Target: a bacterial HTH hxlR-type domain-containing protein, possibly one domain of it: MAQRRGEEIERCRSVSTIQRMIGGKWKIEILFYIALKDVRHFGQLRRCIGNISESTLSKQLKELVEDGFLARTDFGEVPPRVEYALTPRGESFVPILLAMKQWGEAELGL

Starting nanobody, numbered sequentially along the chain: QVQLQESGGGLVQPGGSLRLSCTASESILNLLNVGWYRQISGKERELVARIWIAVDVTDYSDSVKGRFTITRDNTKNTVYLQMNSLKRGDTAVYYCNAEKGDDEIVHRIWGQGTQVTVSS

Structure prediction before any mutation:
Amino acid sequence: MAQRRGEEIERCRSVSTIQRMIGGKWKIEILFYIALKDVRHFGQLRRCIGNISESTLSKQLKELVEDGFLARTDFGEVPPRVEYALTPRGESFVPILLAMKQWGEAELGL
Amino acid sequence: QVQLQESGGGLVQPGGSLRLSCTASESILNLLNVGWYRQISGKERELVARIWIAVDVTDYSDSVKGRFTITRDNTKNTVYLQMNSLKRGDTAVYYCNAEKGDDEIVHRIWGQGTQVTVSS
Repeated sequence: MAQRRGEEIERCRSVSTIQRMIGGKWKIEILFYIALKDVRHFGQLRRCIGNISESTLSKQLKELVEDGFLARTDFGEVPPRVEYALTPRGESFVPILLAMKQWGEAELGL
Repeated sequence: QVQLQESGGGLVQPGGSLRLSCTASESILNLLNVGWYRQISGKERELVARIWIAVDVTDYSDSVKGRFTITRDNTKNTVYLQMNSLKRGDTAVYYCNAEKGDDEIVHRIWGQGTQVTVSS
């Protein structure tokens, strides 16, 4: 952690780590739909978000799985059935998602 | 493995109340979350209410917010849905759902459903 005497504010590691994990353009919205709107499937997520490419959605889902927010379950069926769900870490983030929703409703009139 | 048994459905007049129960075959403390879904005839199943067990937080769909309350009794392994100010549009089969984490997989479990009919 780099620090300079008296003239700089030290970077907060917890906030910078959170930014890296969920700072992707669509990640909060992905977590919102899975957690609060019962959206589980790639195609449904893409339709709900609307203006996201398949490659971007795939990449951000993979990152959320790698960072421990989501579990991806491939049921091995034909046609394929793949579901995303919150892990325990992902569920621990639900109060924060709800706070964001409530703030948006109160402050932005949404 | 985990089994969910719903009860408490029935016929009620508009403005009335019902309480649904969902009893799990094991401790609900072992579950990630428990929720209620409903299927209105001719429509897809939709989420109504959910409780996330570890963080003890609830959320509701906009159509039931302020009228329905999800609660739990850990000693009875039971989650409840108190439904007040019922409307004809609440007529549906109500399903209990739970998720359980097991070895990096999240398993989704459904009950058999209980009919709620709001009619005068």

All structures and binding effects here are model predictions, so experiments might show something different.

## Candidate 1: position 52

Changing W to V at position 52, in CDR2 of the nanobody, was predicted to be severely damaging. The tryptophan had rested against L36, E91 and V94 on the target's helices, and with valine the model found no dependable way to dock the binder. Valine was probably too short to cover that surface. The starting design remained the template, the best design so far and the base for the next edit.

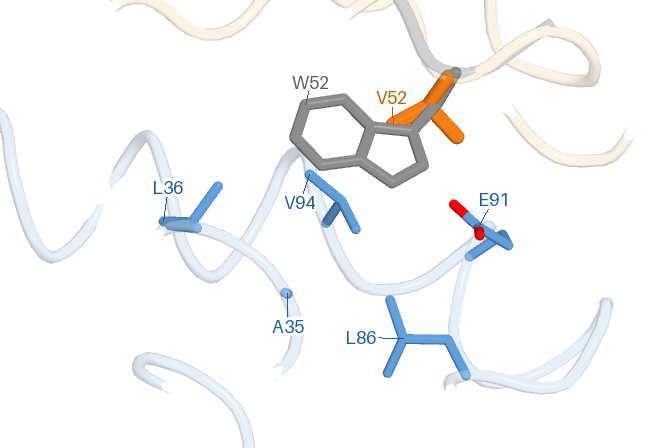
W to V at position 52 near target A35, L36, L86, E91 and V94, with the old side chain gray, the new one orange and the target's residues blue. Dashes in these pictures mark polar contacts in a single prediction; the description keeps to bonds found in a majority of the models.

## Candidate 2: position 33

With N to H at position 33, in CDR1, the candidate scored far below the template. The asparagine had lain against target E91 and formed a hydrogen bond to it, whereas the histidine variant had no reliable placement. Histidine can also donate a hydrogen bond, but its bulkier ring may not have suited the geometry.

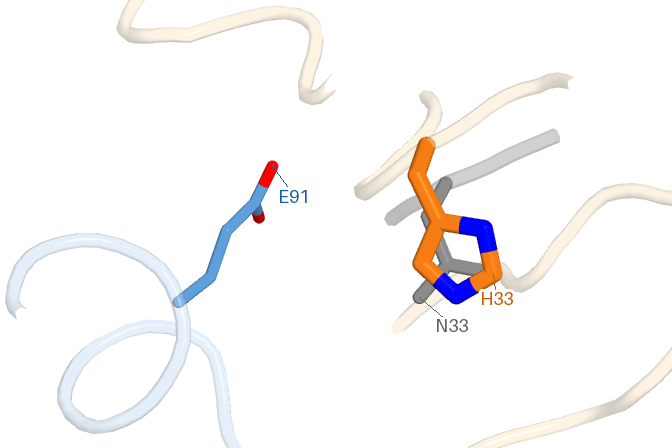
N to H at position 33, beside target E91.

## Candidate 3: position 59

D to S at position 59, in CDR2, was predicted to bind better, and this candidate became the template. The aspartate had contacted target L36 and L98 and formed a salt bridge with target K101. Serine gave up the bridge and only grazed the leucines, so the contacts alone did not explain the gain. Possibly, holding a charge against hydrophobic residues had cost more than the bridge returned.

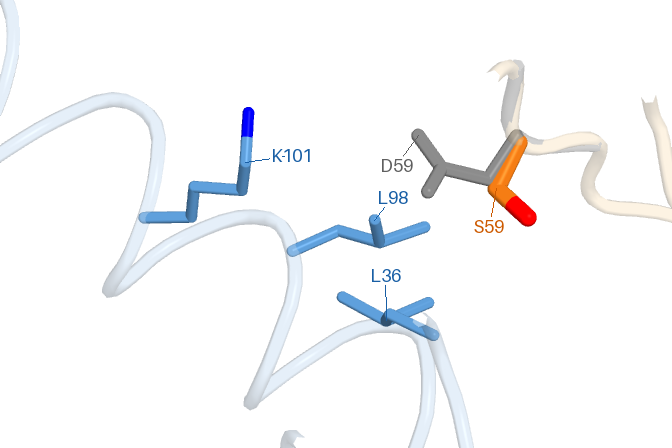
D to S at position 59, with target L36, L98 and K101.

## Candidate 4: position 103

The edit D to G at position 103, in CDR3, was predicted to be tolerated, with essentially no change. Neither residue kept up any contact with the target, which suggested that the acidic side chain contributed little. The template stayed as it was.

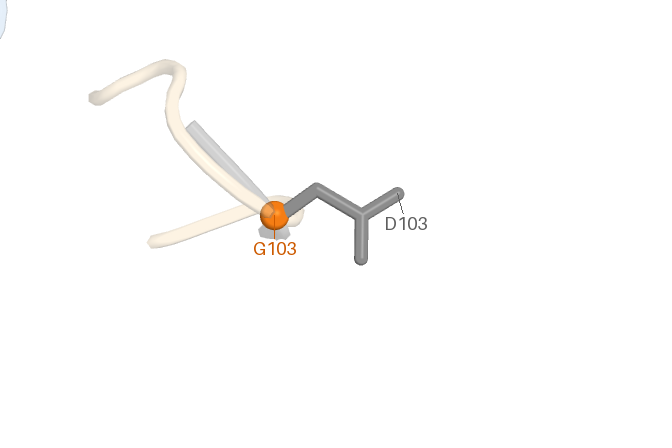
D to G at position 103, with no target residue near enough to draw.

## Candidate 5: position 106

V to N at position 106, also in CDR3, made the nanobody much less likely to bind, by the model. Valine had sat against A85 on a target strand, and the asparagine variant could not be docked with confidence. An amide is a poor partner for alanine's methyl group, and it may have lost water there without finding a hydrogen bond in return.

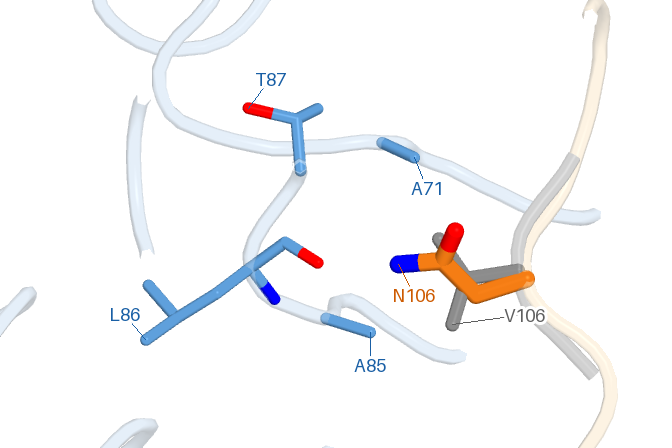
V to N at position 106, laid onto the earlier design's pose, with target A71, A85, L86 and T87.

## Candidate 6: position 108

Replacing R with L at position 108, in CDR3, was predicted to destabilize the complex greatly. The arginine had formed a salt bridge with target D38 while lying along target R40, despite their shared positive charge. With leucine, no convincing complex emerged. A purely hydrophobic side chain seemed ill suited to this charged target loop.

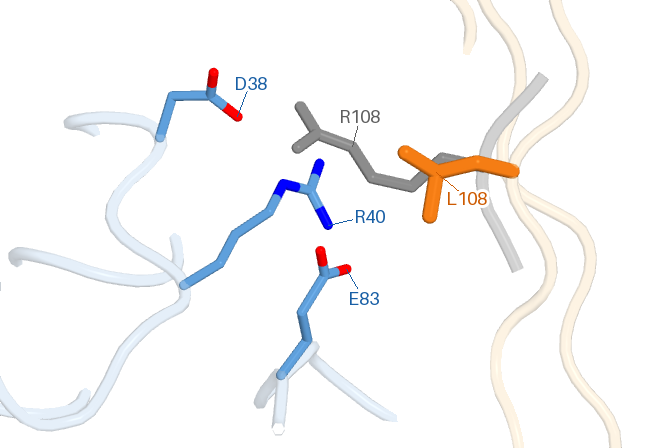
R to L at position 108, with target D38, R40 and E83.

## Candidate 7: position 33

N to L at position 33 was predicted to bind worse. Leucine's side chain cannot form hydrogen bonds, and it lost steady contact with target E91. Elsewhere, binder R50 and W52 gained hydrogen bonds to the backbone of target A35, R50 formed a salt bridge with target D38, and binder E99 no longer sat close to the like-charged E91. These changes apparently did not make up for the asparagine.

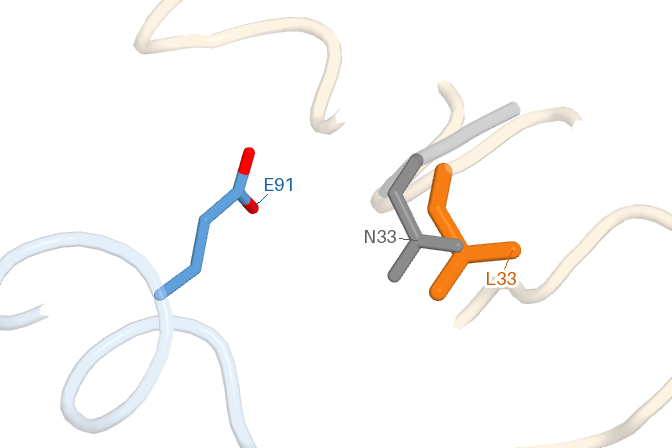
N to L at position 33, shown with target E91.

## Candidate 8: position 108

A candidate with R to Q at position 108 scored level with the template and was not carried forward. Glutamine still lay against target R40, but both the salt bridge to D38 and the repulsion from R40 were gone. Those changes may have offset each other. Set beside the leucine result, this suggested that polarity mattered more here than positive charge.

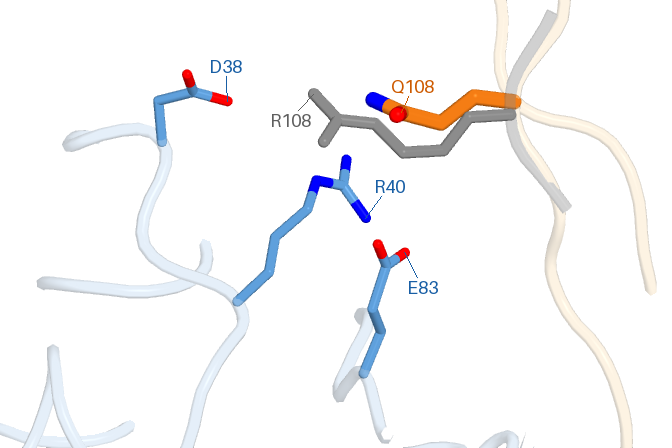
R to Q at position 108, with target D38, R40 and E83.

## Candidate 9: position 52

W to F at position 52 was predicted to stabilize the complex. In the template, tryptophan touched target A35, L36, E91 and V94, and phenylalanine kept all but A35. Binder R50 also gained a salt bridge with target D38, and binder V106 reached target A71. The smaller ring probably covered what valine could not, while letting the rest of the nanobody settle more closely. This became the template, now carrying S59 and F52.

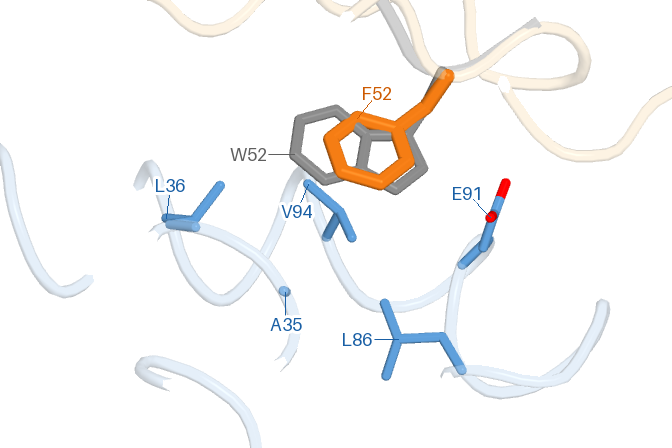
W to F at position 52, among target A35, L36, L86, E91 and V94.

## Candidate 10: position 55

After V to Y at position 55, in CDR2, the nanobody was less likely to bind, by the model. Valine had touched S92 and P95 on a target helix, and tyrosine extended that contact to E91. Binder L32 also came against E91 and binder V57 against target L98, but binder N33 no longer nestled against E91. The large ring may have disturbed the asparagine's fit, outweighing the added contacts.

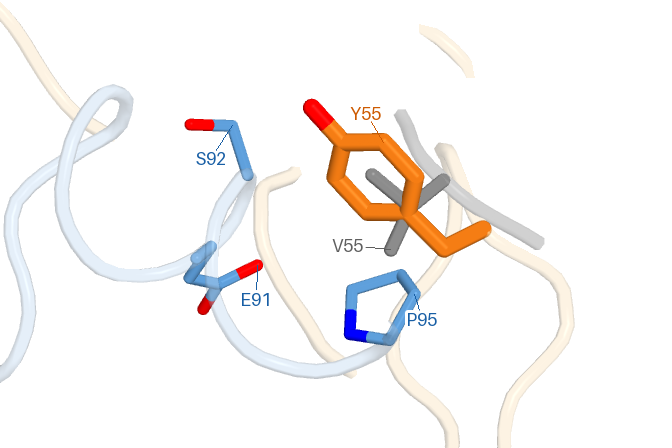
V to Y at position 55, with target E91, S92 and P95.

## Candidate 11: position 55

V to A at position 55 was predicted to be neutral, leaving the template unchanged. Alanine held on to target P95 but no longer reached S92, while binder V57 picked up target L98. A small nonpolar side chain appeared sufficient at this spot.

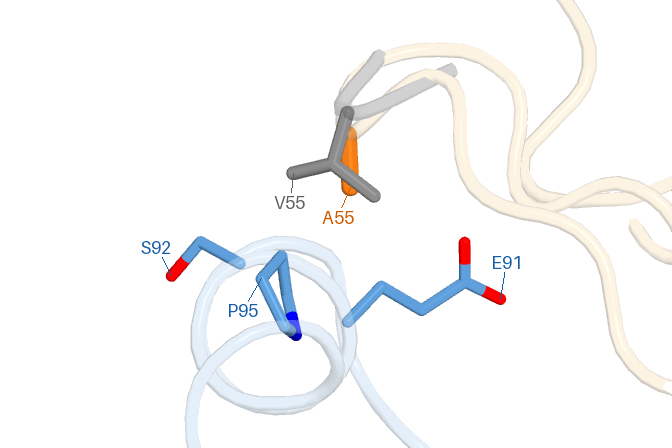
V to A at position 55, with target E91, S92 and P95.

## Candidate 12: position 108

R to W at position 108 was predicted to bind far worse. Tryptophan still leaned on target R40, but it could not replace arginine's salt bridge to D38, and binder R50 lost its own bridge to D38 as well. Since glutamine had been tolerated without a bridge from this position, the likelier problem was a bulky, mostly hydrophobic group disrupting a polar site.

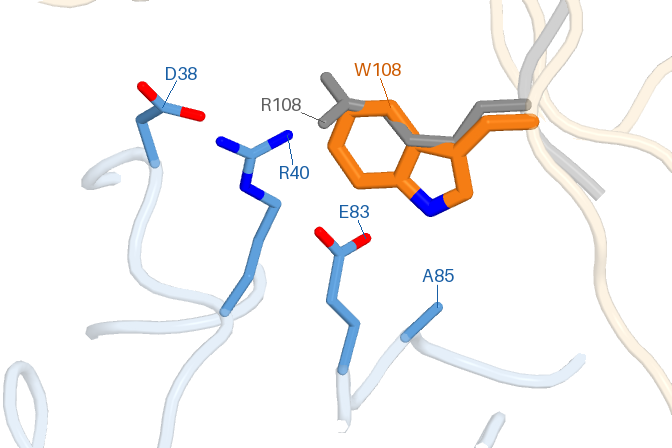
R to W at position 108, with target D38, R40, E83 and A85.

## Candidate 13: position 103

D to G at position 103, tried this time on the template carrying F52, again scored about the same and was not kept. The aspartate now brushed target T87, P88 and R89, while glycine made no lasting contact. Such glancing contacts seemed to be worth little.

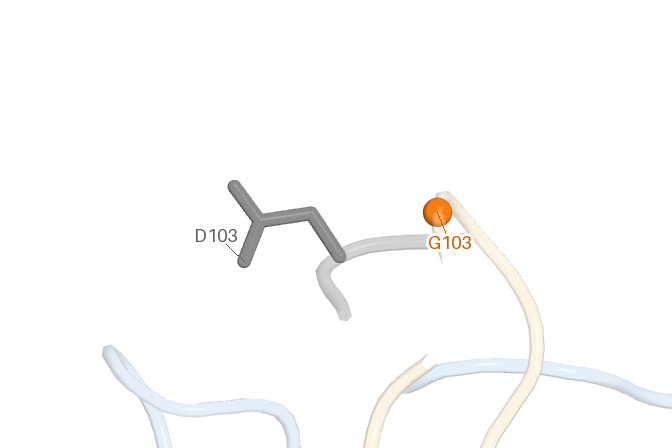
D to G at position 103, with the old binder laid onto the new pose and no target residue close enough to draw.

## Candidate 14: position 59

S to G at position 59 was predicted to be tolerated, with no real gain, so serine stayed. Both residues only skimmed target L36, and binder V57 gained contact with target L98. The serine hydroxyl thus looked dispensable, which fit the idea that the earlier improvement had come from removing aspartate.

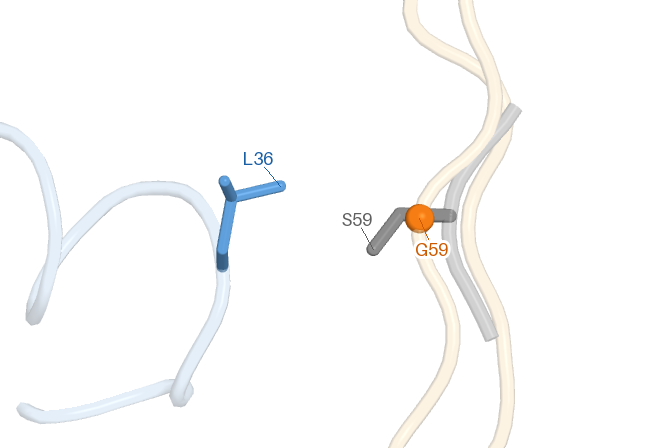
S to G at position 59, beside target L36.

## Candidate 15: position 99

E to D at position 99, in CDR3, was predicted to be advantageous. Like glutamate, aspartate formed a salt bridge with target R40 and sat near the like-charged target E91. Binder framework residue L47 lost its contact with target D38. None of this clearly explained the gain, although a shorter, less flexible side chain may pay a smaller price for being fixed in a salt bridge. D99 joined S59 and F52 in the template.

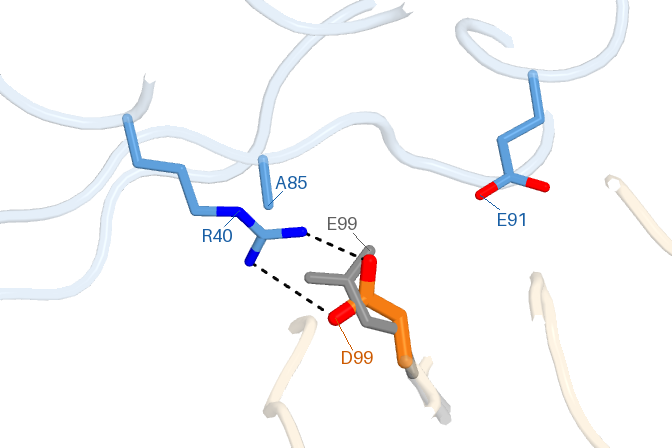
E to D at position 99, with target R40, A85 and E91.

## Candidate 16: position 101

G to M at position 101 of the binder, in CDR3, left it about as likely to bind, by the model. Glycine had only just reached target P88, whereas methionine lay against both T87 and P88. Binder V106 lost target A71, however, so one contact may simply have been traded for another. The edit was not kept.

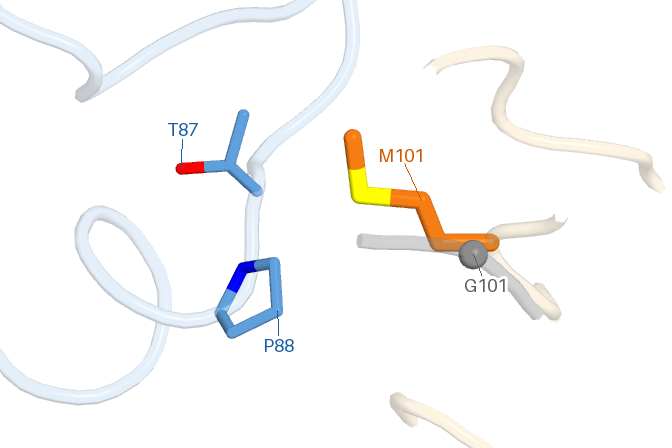
G to M at position 101, with target T87 and P88.

## Candidate 17: position 102

The candidate with D to V at position 102, in CDR3, scored below the template. Aspartate had made light contact with target T87 and P88, and valine did not stay in touch with the target. So small a loss hardly explained the result. The aspartate may instead have supported the loop's shape or suited a position exposed to water.

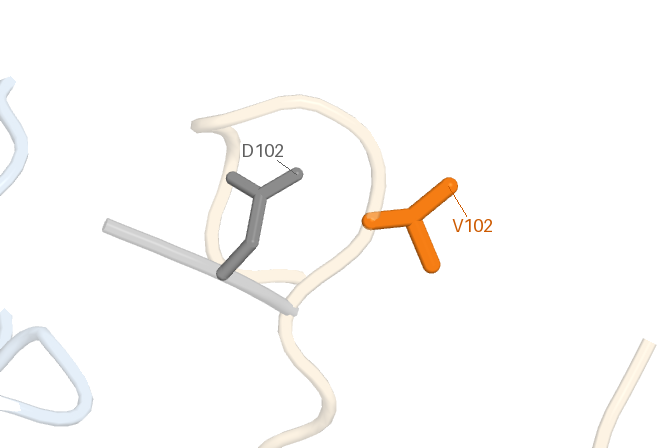
D to V at position 102, with the old binder laid onto the new pose and no target residue within drawing range.

## Candidate 18: position 102

D to L at position 102 was predicted to be strongly damaging. Leucine likewise lost the faint contacts with target T87 and P88, and binder V106 came away from target A71. That change further along the loop hinted that a hydrophobic residue here altered how CDR3 lay on the target.

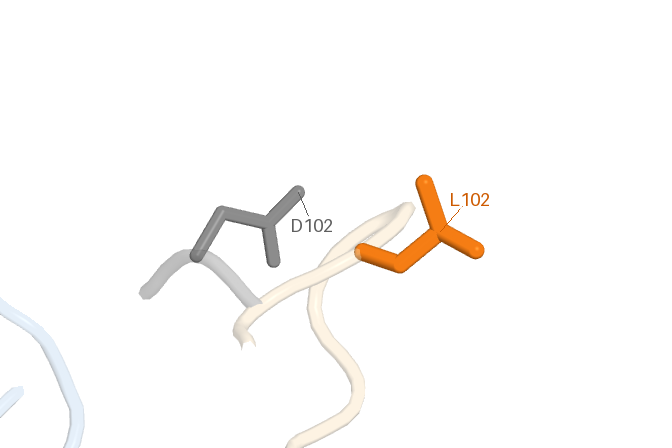
D to L at position 102, with the old binder laid onto the new pose and no target residue near enough to show.

## Candidate 19: position 33

N to K at position 33 was predicted to destabilize the complex severely. In place of asparagine's close, hydrogen-bonded fit against target E91, the model gave no trustworthy binding arrangement. Lysine might have been expected to pair with the glutamate, but together with the histidine and leucine results, this pointed to a site needing a short polar side chain. The template was retained.

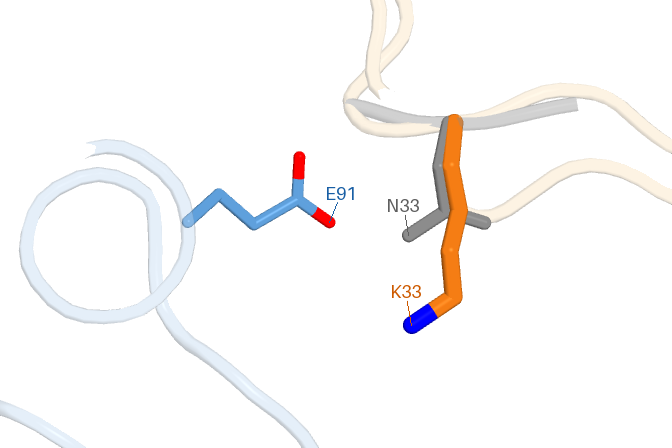
N to K at position 33, next to target E91.

## The resulting design

The best design overall was candidate 15: QVQLQESGGGLVQPGGSLRLSCTASESILNLLNVGWYRQISGKERELVARIFIAVDVTSYSDSVKGRFTITRDNTKNTVYLQMNSLKRGDTAVYYCNADKGDDEIVHRIWGQGTQVTVSS

It combined W to F at position 52, D to S at position 59 and E to D at position 99. It was predicted to bind far better than the starting nanobody, although confidence in its modelled interface was only moderate.

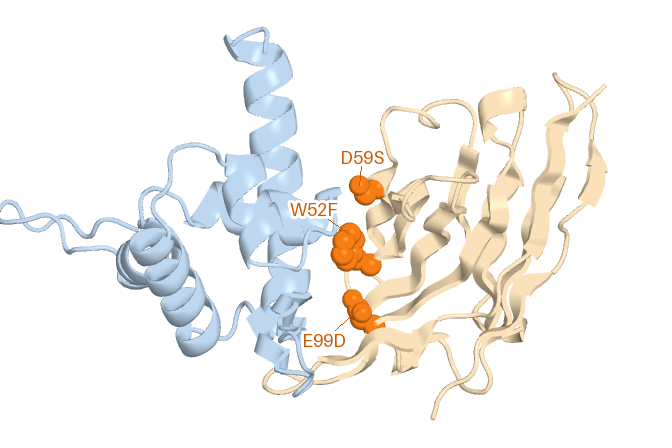
The final complex, with the target pale blue, the binder pale orange and the side chains that differ from the start as orange spheres.

## What the predictions favored

On the target's helical surface, the predictions favored asparagine at binder position 33, hydrogen-bonded to target E91, and an aromatic ring at 52 against target E91 and V94, with phenylalanine ahead of tryptophan. Position 55 suited a small nonpolar residue over target P95, and 59 a small uncharged one. On the target's strands, hydrophobic binder V106 covered A71 and A85.

At the loop bearing target D38 and R40, the model preferred polar partners: aspartate at binder position 99 to pair with R40, and arginine or glutamine at 108. Binder Y37 and R50 also engaged D38, while binder L32, L47 and V57 touched target P88, K37 and P95 respectively, but these positions were never edited.

The edits to avoid, by these predictions, were larger or nonpolar residues at 33, shrinking 52 to valine, a bulky ring at 55, a polar amide at 106, and hydrophobic residues at 102 or 108. Added contacts or an opposite charge alone did not guarantee better predicted binding, and the gains all came from slightly smaller side chains at positions already in the interface.